Biochemist: The target is the peptidase S9 prolyl oligopeptidase catalytic domain-containing protein from Chryseobacterium taiwanense, possibly just one domain of it. The site spans strands near the N-terminus, a C-terminal helix and nearby loops.

The target sequence is MTQNKWFTTGIAGAGFVDLPRQAMSYHKFSYLNYVPDYARIESQQNRMIKSLFENYQGYLDNSPIYHLKKLSKPILLWAGKDDDNIHIDQSRSFFIGMKRLGKKGILLEYANEKHNLRSQENQLDLNVKAWQWMDFYLKSNKPSEWIRPMLE

The starting design, an 88-residue minibinder, is SRELEELSLDPNDDLESVRKKLRRIIARLRNPIARTLAKIYLEFLEEEYKDGELSEDEVVEILKEFIRFLIASGFDGFFFFFFYRRRR

The predicted pose of the binder on its target:
Amino acid sequence: MTQNKWFTTGIAGAGFVDLPRQAMSYHKFSYLNYVPDYARIESQQNRMIKSLFENYQGYLDNSPIYHLKKLSKPILLWAGKDDDNIHIDQSRSFFIGMKRLGKKGILLEYANEKHNLRSQENQLDLNVKAWQWMDFYLKSNKPSEWIRPMLE
Amino acid sequence: SRELEELSLDPNDDLESVRKKLRRIIARLRNPIARTLAKIYLEFLEEEYKDGELSEDEVVEILKEFIRFLIASGFDGFFFFFFYRRRR
Repeated sequence: MTQNKWFTTGIAGAGFVDLPRQAMSYHKFSYLNYVPDYARIESQQNRMIKSLFENYQGYLDNSPIYHLKKLSKPILLWAGKDDDNIHIDQSRSFFIGMKRLGKKGILLEYANEKHNLRSQENQLDLNVKAWQWMDFYLKSNKPSEWIRPMLE
Repeated sequence: SRELEELSLDPNDDLESVRKKLRRIIARLRNPIARTLAKIYLEFLEEEYKDGELSEDEVVEILKEFIRFLIASGFDGFFFFFFYRRRR
């Protein structure tokens, strides 16, 4: 999407931005605390096929966080604070990188939520904020109060 | 694959054929939050079209870009890039 004249903004959440980090992390398994996540990264969901130790450059190439310098448009991020599938540090590190590079963005952290928002209140909050984000960036209407501090 | 070819964009796709393709793509998104965000975006674009803020050609082109993006993302729904006409 680097040269698309239509691209204006984005919303992202609950995903992998740093594949090396995720491959060498645990995800929660039932009543056990954690299990290593590299098998999922190699075979099923991300289909890297080769391990991190066999194809380091491929893991970097497929990790959005290492391409943050190319980001030219604002991004709204969201994550559940208790996500034990894809830890919130994936979203937090992406947000920190955005701020270090002077990129526009907001991270919404939802307390007592995991990978999917279960609370109706939080689902509604994200829906309303997504609408307000689009209203501001796509229609150039006035920013909502929660957006204004990012602009200042 | 044959599923991806059935969802392929045709330069002559009209608004209804693009809507049908996009509904199929949204149903294939694995993340339920991603499906919800995609539906919100579509409602926003449909309101813009009904209100006359977007022409039919504009909304077709925007929806085509969104379809191309969702297919390229592999249906995981982690990143949603939203498209709109440039400012005049």

Structural biologist: Every structure and outcome here is computed by a model, and none is measured.

Biochemist: What do p.Ile33Leu and p.Phe78Trp do in the first trial?

Structural biologist: In binder helix 3, Ile33 touches target Trp78, Asn116 and Leu117. The binder's loop residue Phe78 rests on target Gly15 and Phe16, with a backbone hydrogen bond to Gly13. The pair ranks about level, so the start remains the working design. Leu33 trades Asn116 for Leu126, while the new tryptophan loses the bond and meets target Ala14, Trp78 and His115.

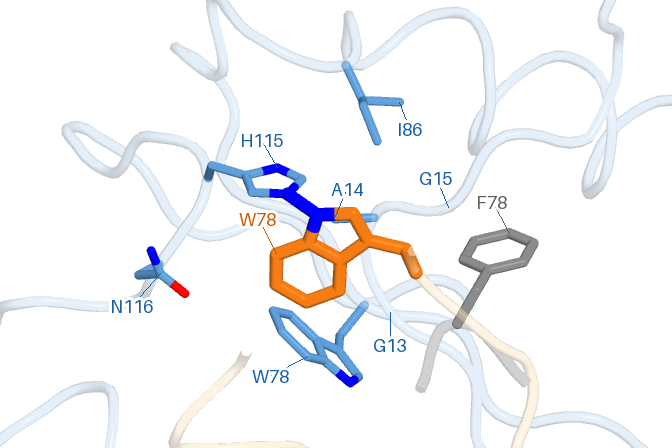
The p.Phe78Trp change near target Gly13, Ala14, Trp78 and His115, with the old side chain gray, the new one orange and target residues blue. Only one of the repeated predictions is pictured each time, with dashes for its possible hydrogen bonds; the text follows the consensus of the predictions, so the two can differ.

Biochemist: And p.Phe44Ala with p.Phe78Ala?

Structural biologist: Besides that loop ring, this removes a helix 3 ring lying against target Trp131, Met134, Leu138 and Lys139. It is a predicted loss and is dropped. The model finds no reliable placement, and either change could be responsible.

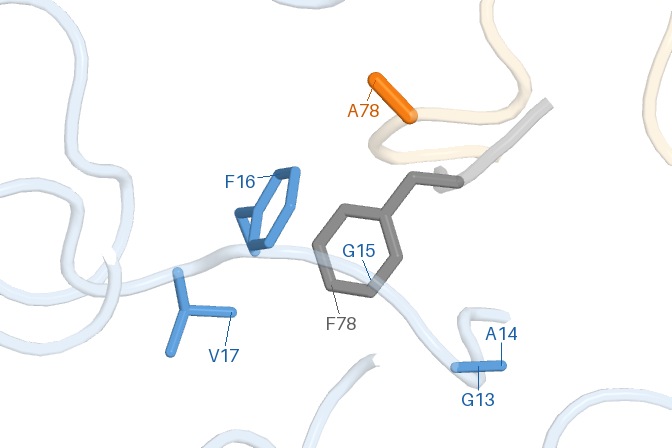
The p.Phe78Ala change near target Gly13 to Val17, with the variant overlaid on the earlier pose.

Biochemist: What about p.Phe44Ala alone?

Structural biologist: Trimming only the ring on that largely hydrophobic patch also ranks lower, so Phe44 stays. Placement is again uncertain. A methyl group probably cannot fill the space.

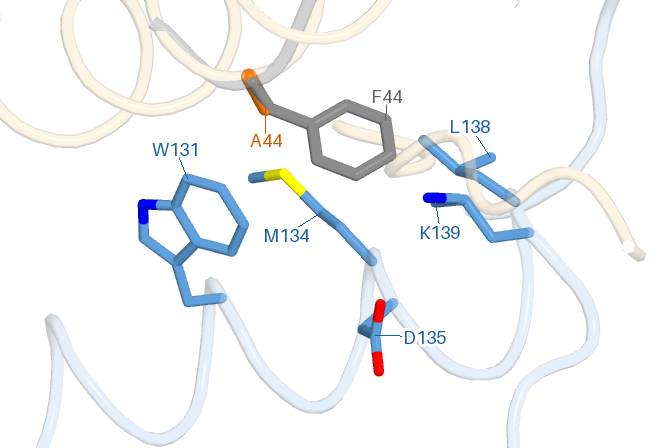
The p.Phe44Ala change near target Trp131, Met134, Leu138 and Lys139, with the variant overlaid on the earlier pose.

Biochemist: And p.Phe78Ser alone?

Structural biologist: Without the ring on target Gly15 and Phe16, the prediction hardly moves, and the working design stands. Serine keeps the backbone bond to Gly13, suggesting the ring is dispensable.

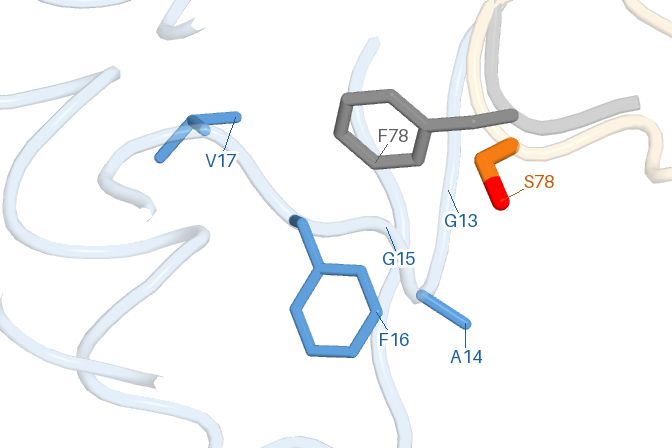
The p.Phe78Ser change near target Gly13 to Val17.

Biochemist: How does p.Arg86Lys fare?

Structural biologist: Binder Arg86, in the tail, hydrogen-bonds to the backbone of target Lys5. The variant ranks about the same and is not kept. Lysine only grazes Lys5, so that bond seems to matter little.

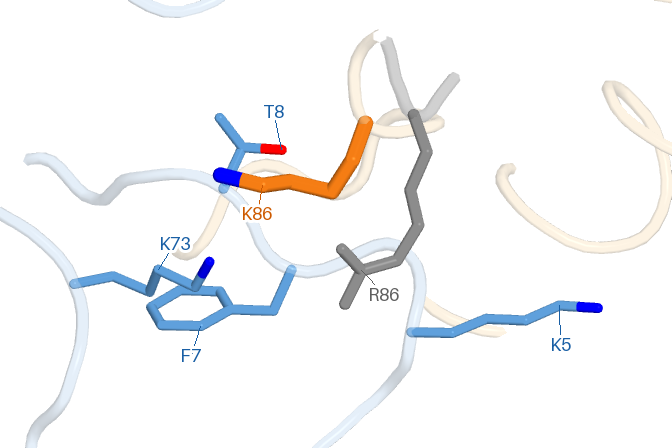
The p.Arg86Lys change near target Lys5, Phe7 and Thr8.

Biochemist: What does p.Phe82Leu do?

Structural biologist: Phe82, on the binder's strand, makes backbone bonds to target Thr8 and Thr9 and contacts Thr9, Gly10, Ile11 and Met134. This is a predicted gain and becomes the working design. Leucine retains everything but Gly10, and binder Tyr41 now reaches target Leu138. A smaller hydrophobe may let strand and helix settle together.

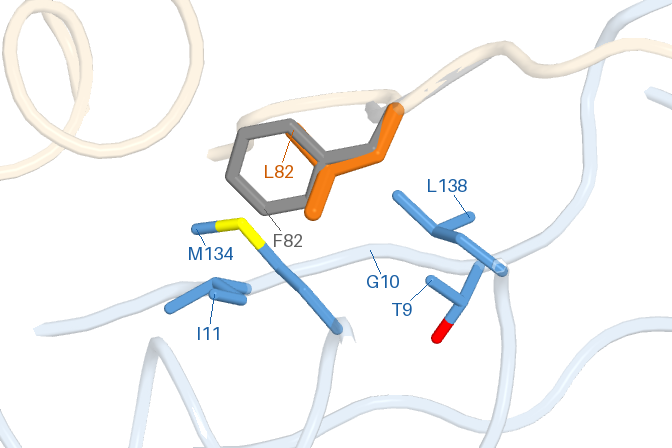
The p.Phe82Leu change near target Thr9, Ile11 and Met134.

Biochemist: Next, p.Ile33Val with p.Phe81Met?

Structural biologist: Ile33 now touches target Trp78 and Leu117, and the strand's Phe81 touches target Met1 and Phe7. Together they are expected to help, and both carry forward. Val33 adds Asn116, Met81 keeps only Phe7, and binder Leu37 gains target Trp78. Less bulk may improve the fit, though neither change is isolated.

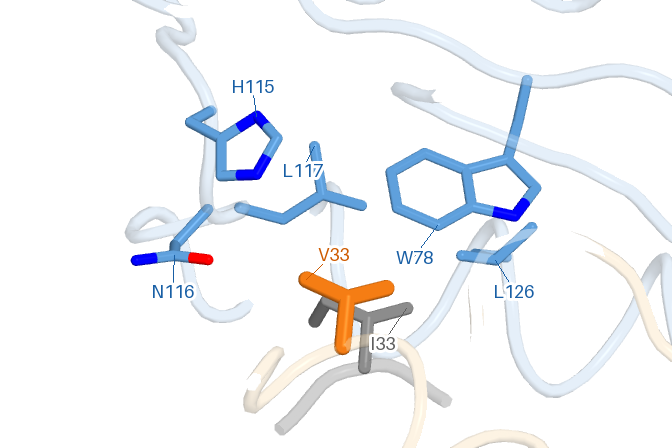
The p.Ile33Val change near target Trp78, Asn116 and Leu117.

Biochemist: What if p.Leu82Phe comes with p.Arg86Lys?

Structural biologist: Leu82 sits on target Thr9, Ile11 and Met134, while Arg86 just brushes Lys5 and Trp6. The result is less likely to bind, by the model, and is discarded. Phe82 moves to target Met1 and Phe7, losing its backbone bonds, and Lys86 has no lasting contact. Since lysine was neutral earlier, the ring is the likelier cause.

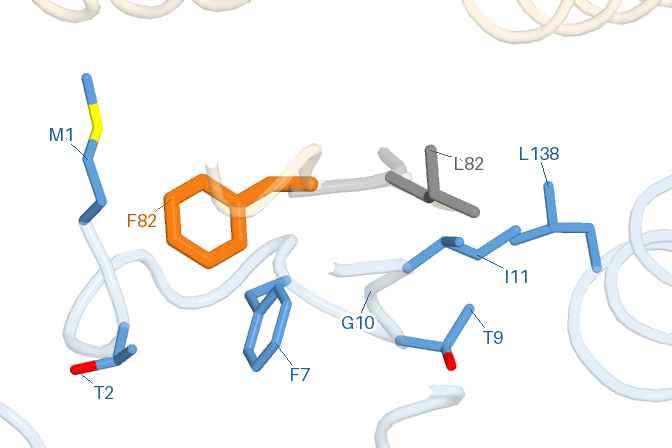
The p.Leu82Phe change near target Met1, Phe7, Thr9 and Ile11.

Biochemist: And p.Glu47Gln with p.Phe83Met?

Structural biologist: Glu47 in helix 3 leans on target Trp131, and the strand's Phe83 on target Asn4, Trp6 and Phe7. This ranks far lower, so neither stays. Gln47 loses its contact, while Met83 keeps Trp6 and Phe7. The missing charge or the missing ring could explain it.

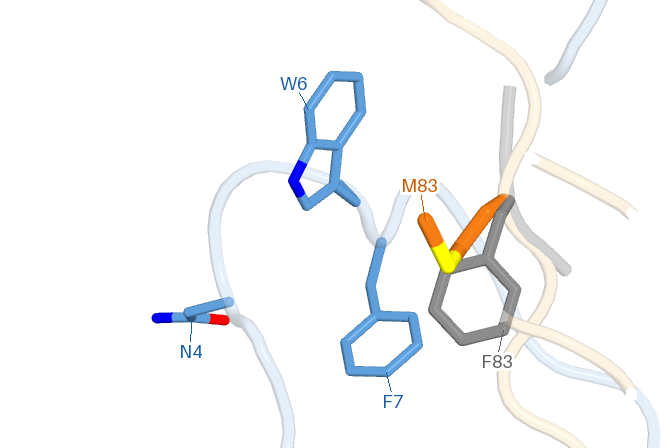
The p.Phe83Met change near target Asn4, Trp6 and Phe7.

Biochemist: How about p.Ile40Val with p.Asp76Ser?

Structural biologist: Ile40 in helix 3 meets target Asn127 and Trp131, whereas the binder's loop residue Asp76 has no persistent partner. The variant is expected to be a stronger binder and becomes the working design. Val40 keeps only Asn127 and Ser76 still finds no partner, so the contacts do not explain it.

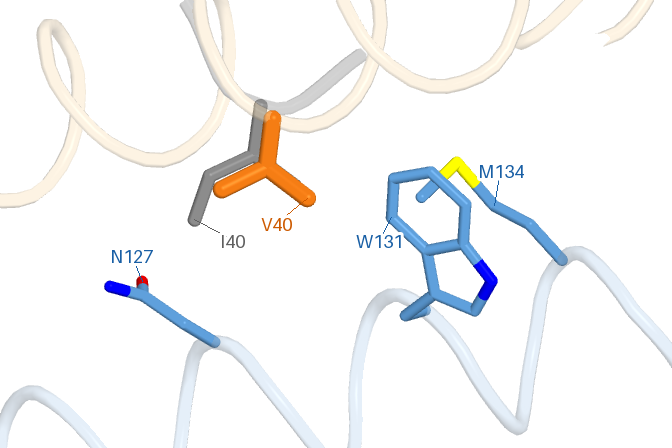
The p.Ile40Val change near target Asn127, Trp131 and Met134.

Biochemist: Then p.Asn31His with p.Glu48Asp?

Structural biologist: Asn31, just before helix 3, hydrogen-bonds to target Asn116, and Glu48 in that helix forms a salt bridge with target Lys139. The pair ranks higher, and both are kept. His31 nestles against target Ala14, Trp78, His115 and Asn116, bonding to the His115 backbone, while Asp48 preserves the bridge. A ring that both packs and hydrogen-bonds plausibly helps, but the credit cannot be separated.

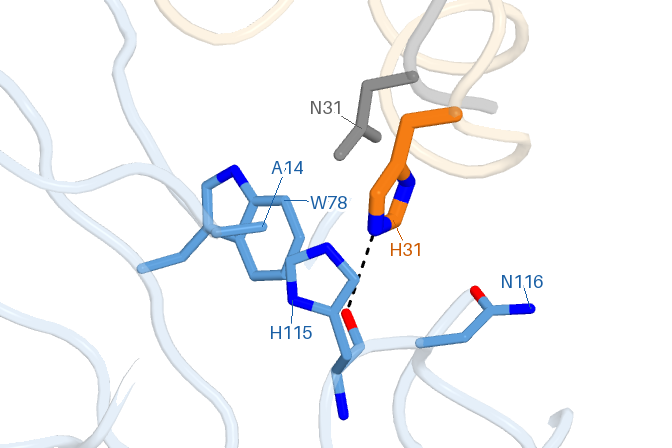
The p.Asn31His change near target Ala14, Trp78, His115 and Asn116.

Biochemist: What do p.Pro32Asn and p.Tyr84Leu do?

Structural biologist: Pro32 begins helix 3 against target Asn116. The strand's Tyr84 lies on target Leu138 and Lys139, with a backbone bond to Phe7. A large predicted loss rules out the pair. Asn32 hydrogen-bonds to target Asn116 and Leu117, but Leu84 keeps only Leu138, which may loosen the strand's end.

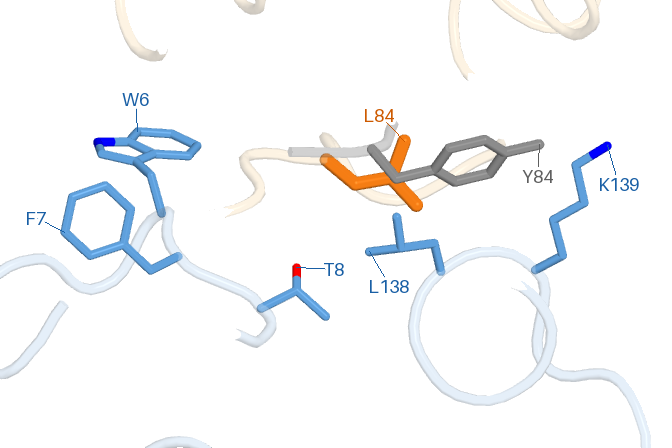
The p.Tyr84Leu change near target Phe7, Leu138 and Lys139.

Biochemist: And p.Pro32Asn with p.Phe83Leu?

Structural biologist: The proline on target Asn116 goes, along with a ring now on target Trp6 and Thr8. This too ranks far lower and is dropped. Asn32 touches Asn116 and bonds to the Leu117 backbone, while Leu83 meets Trp6 and Phe7. The shared proline change is a suspect.

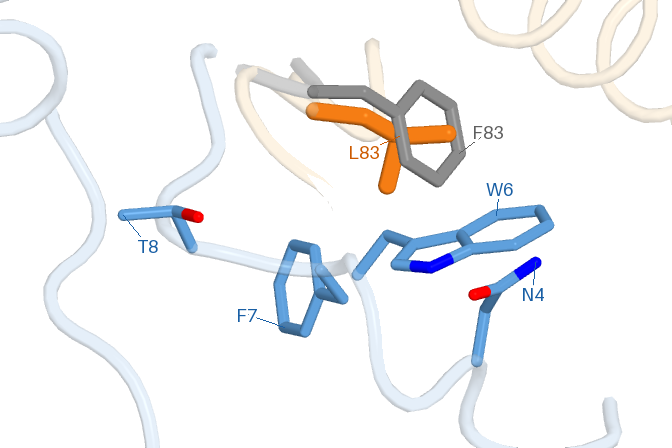
The p.Phe83Leu change near target Trp6, Phe7 and Thr8.

Biochemist: What about p.His31Phe with p.Tyr84Leu?

Structural biologist: His31 occupies the niche by target Trp78 and His115, and Tyr84 covers target Leu138 and Lys139. Replacing them is expected to hurt badly, so both stay. The binder shifts, leaving Phe31 on Asn116 alone and Leu84 on target Trp6 and Phe7. Neither new side chain can hydrogen-bond, which may contribute.

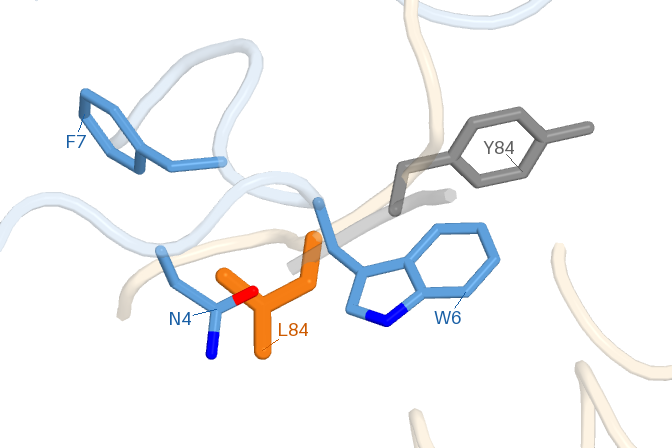
The p.Tyr84Leu change near target Asn4, Trp6 and Phe7, with the old binder overlaid on the new pose.

Biochemist: And p.Phe69Gln with p.Tyr84Phe?

Structural biologist: Phe69 in binder helix 4 has no stable target contact, and Tyr84, on target Leu138 and Lys139, loses just its hydroxyl. The model expects a much weaker binder, and the working design holds. The pose moves, Phe84 lands on target Trp6 and Phe7, and Gln69 stays clear of the target. The hydroxyl may matter, or Phe69 may support the binder's fold.

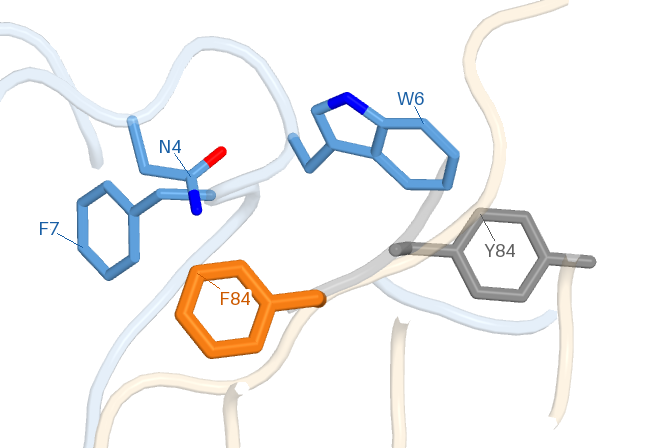
The p.Tyr84Phe change near target Asn4, Trp6 and Phe7, with the old binder overlaid on the new pose.

Biochemist: What does p.Pro32Asn do alone?

Structural biologist: Only the proline against target Asn116 is replaced. That is a large predicted loss, so it is not kept. Asn32 bonds to the target's Leu117 backbone, but proline's rigidity probably sets the helix start. This change could account for both earlier losses that included it.

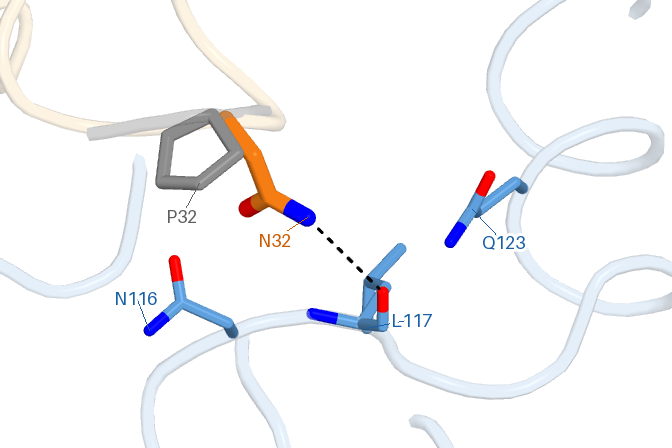
The p.Pro32Asn change near target Asn116, Leu117 and Gln123.

Biochemist: Which design is best overall?

Structural biologist: The one carrying p.Asn31His, p.Ile33Val, p.Ile40Val, p.Glu48Asp, p.Asp76Ser, p.Phe81Met and p.Phe82Leu ranks far above the start, with a confidently predicted interface.

Its sequence is SRELEELSLDPNDDLESVRKKLRRIIARLRHPVARTLAKVYLEFLEEDYKDGELSEDEVVEILKEFIRFLIASGFSGFFFMLFYRRRR

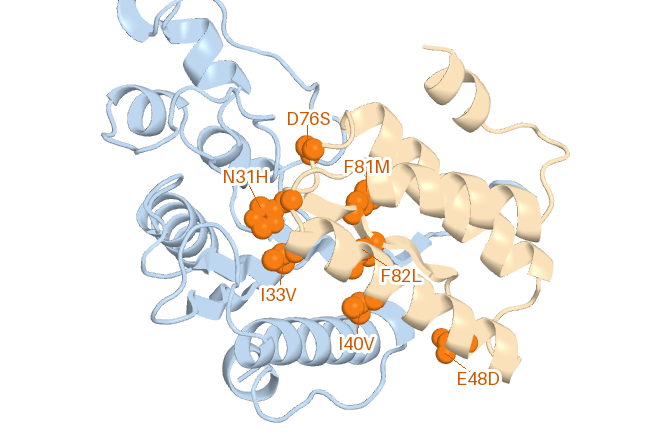
The final complex, with the target pale blue, the binder pale orange and side chains that differ from the start as orange spheres.

Biochemist: So what does this target want?

Structural biologist: The predictions favor a strand pairing with target Phe7 to Gly13, beside a helix covering the target's C-terminal helix. Single changes support a large hydrophobic ring at binder position 44, leucine over phenylalanine at 82, and rigid proline at 32. Paired changes suggest a polar ring at 31, valines at 33 and 40, and an acid at 48 facing target Lys139. Binder positions 78 and 86 look tolerant.

Avoid stripping Phe44, restoring the ring at 82, or trading Pro32 for a hydrogen bond. Keeping binder Phe83 and Tyr84 is prudent, since every variant replacing either ranks far lower, though always alongside another change.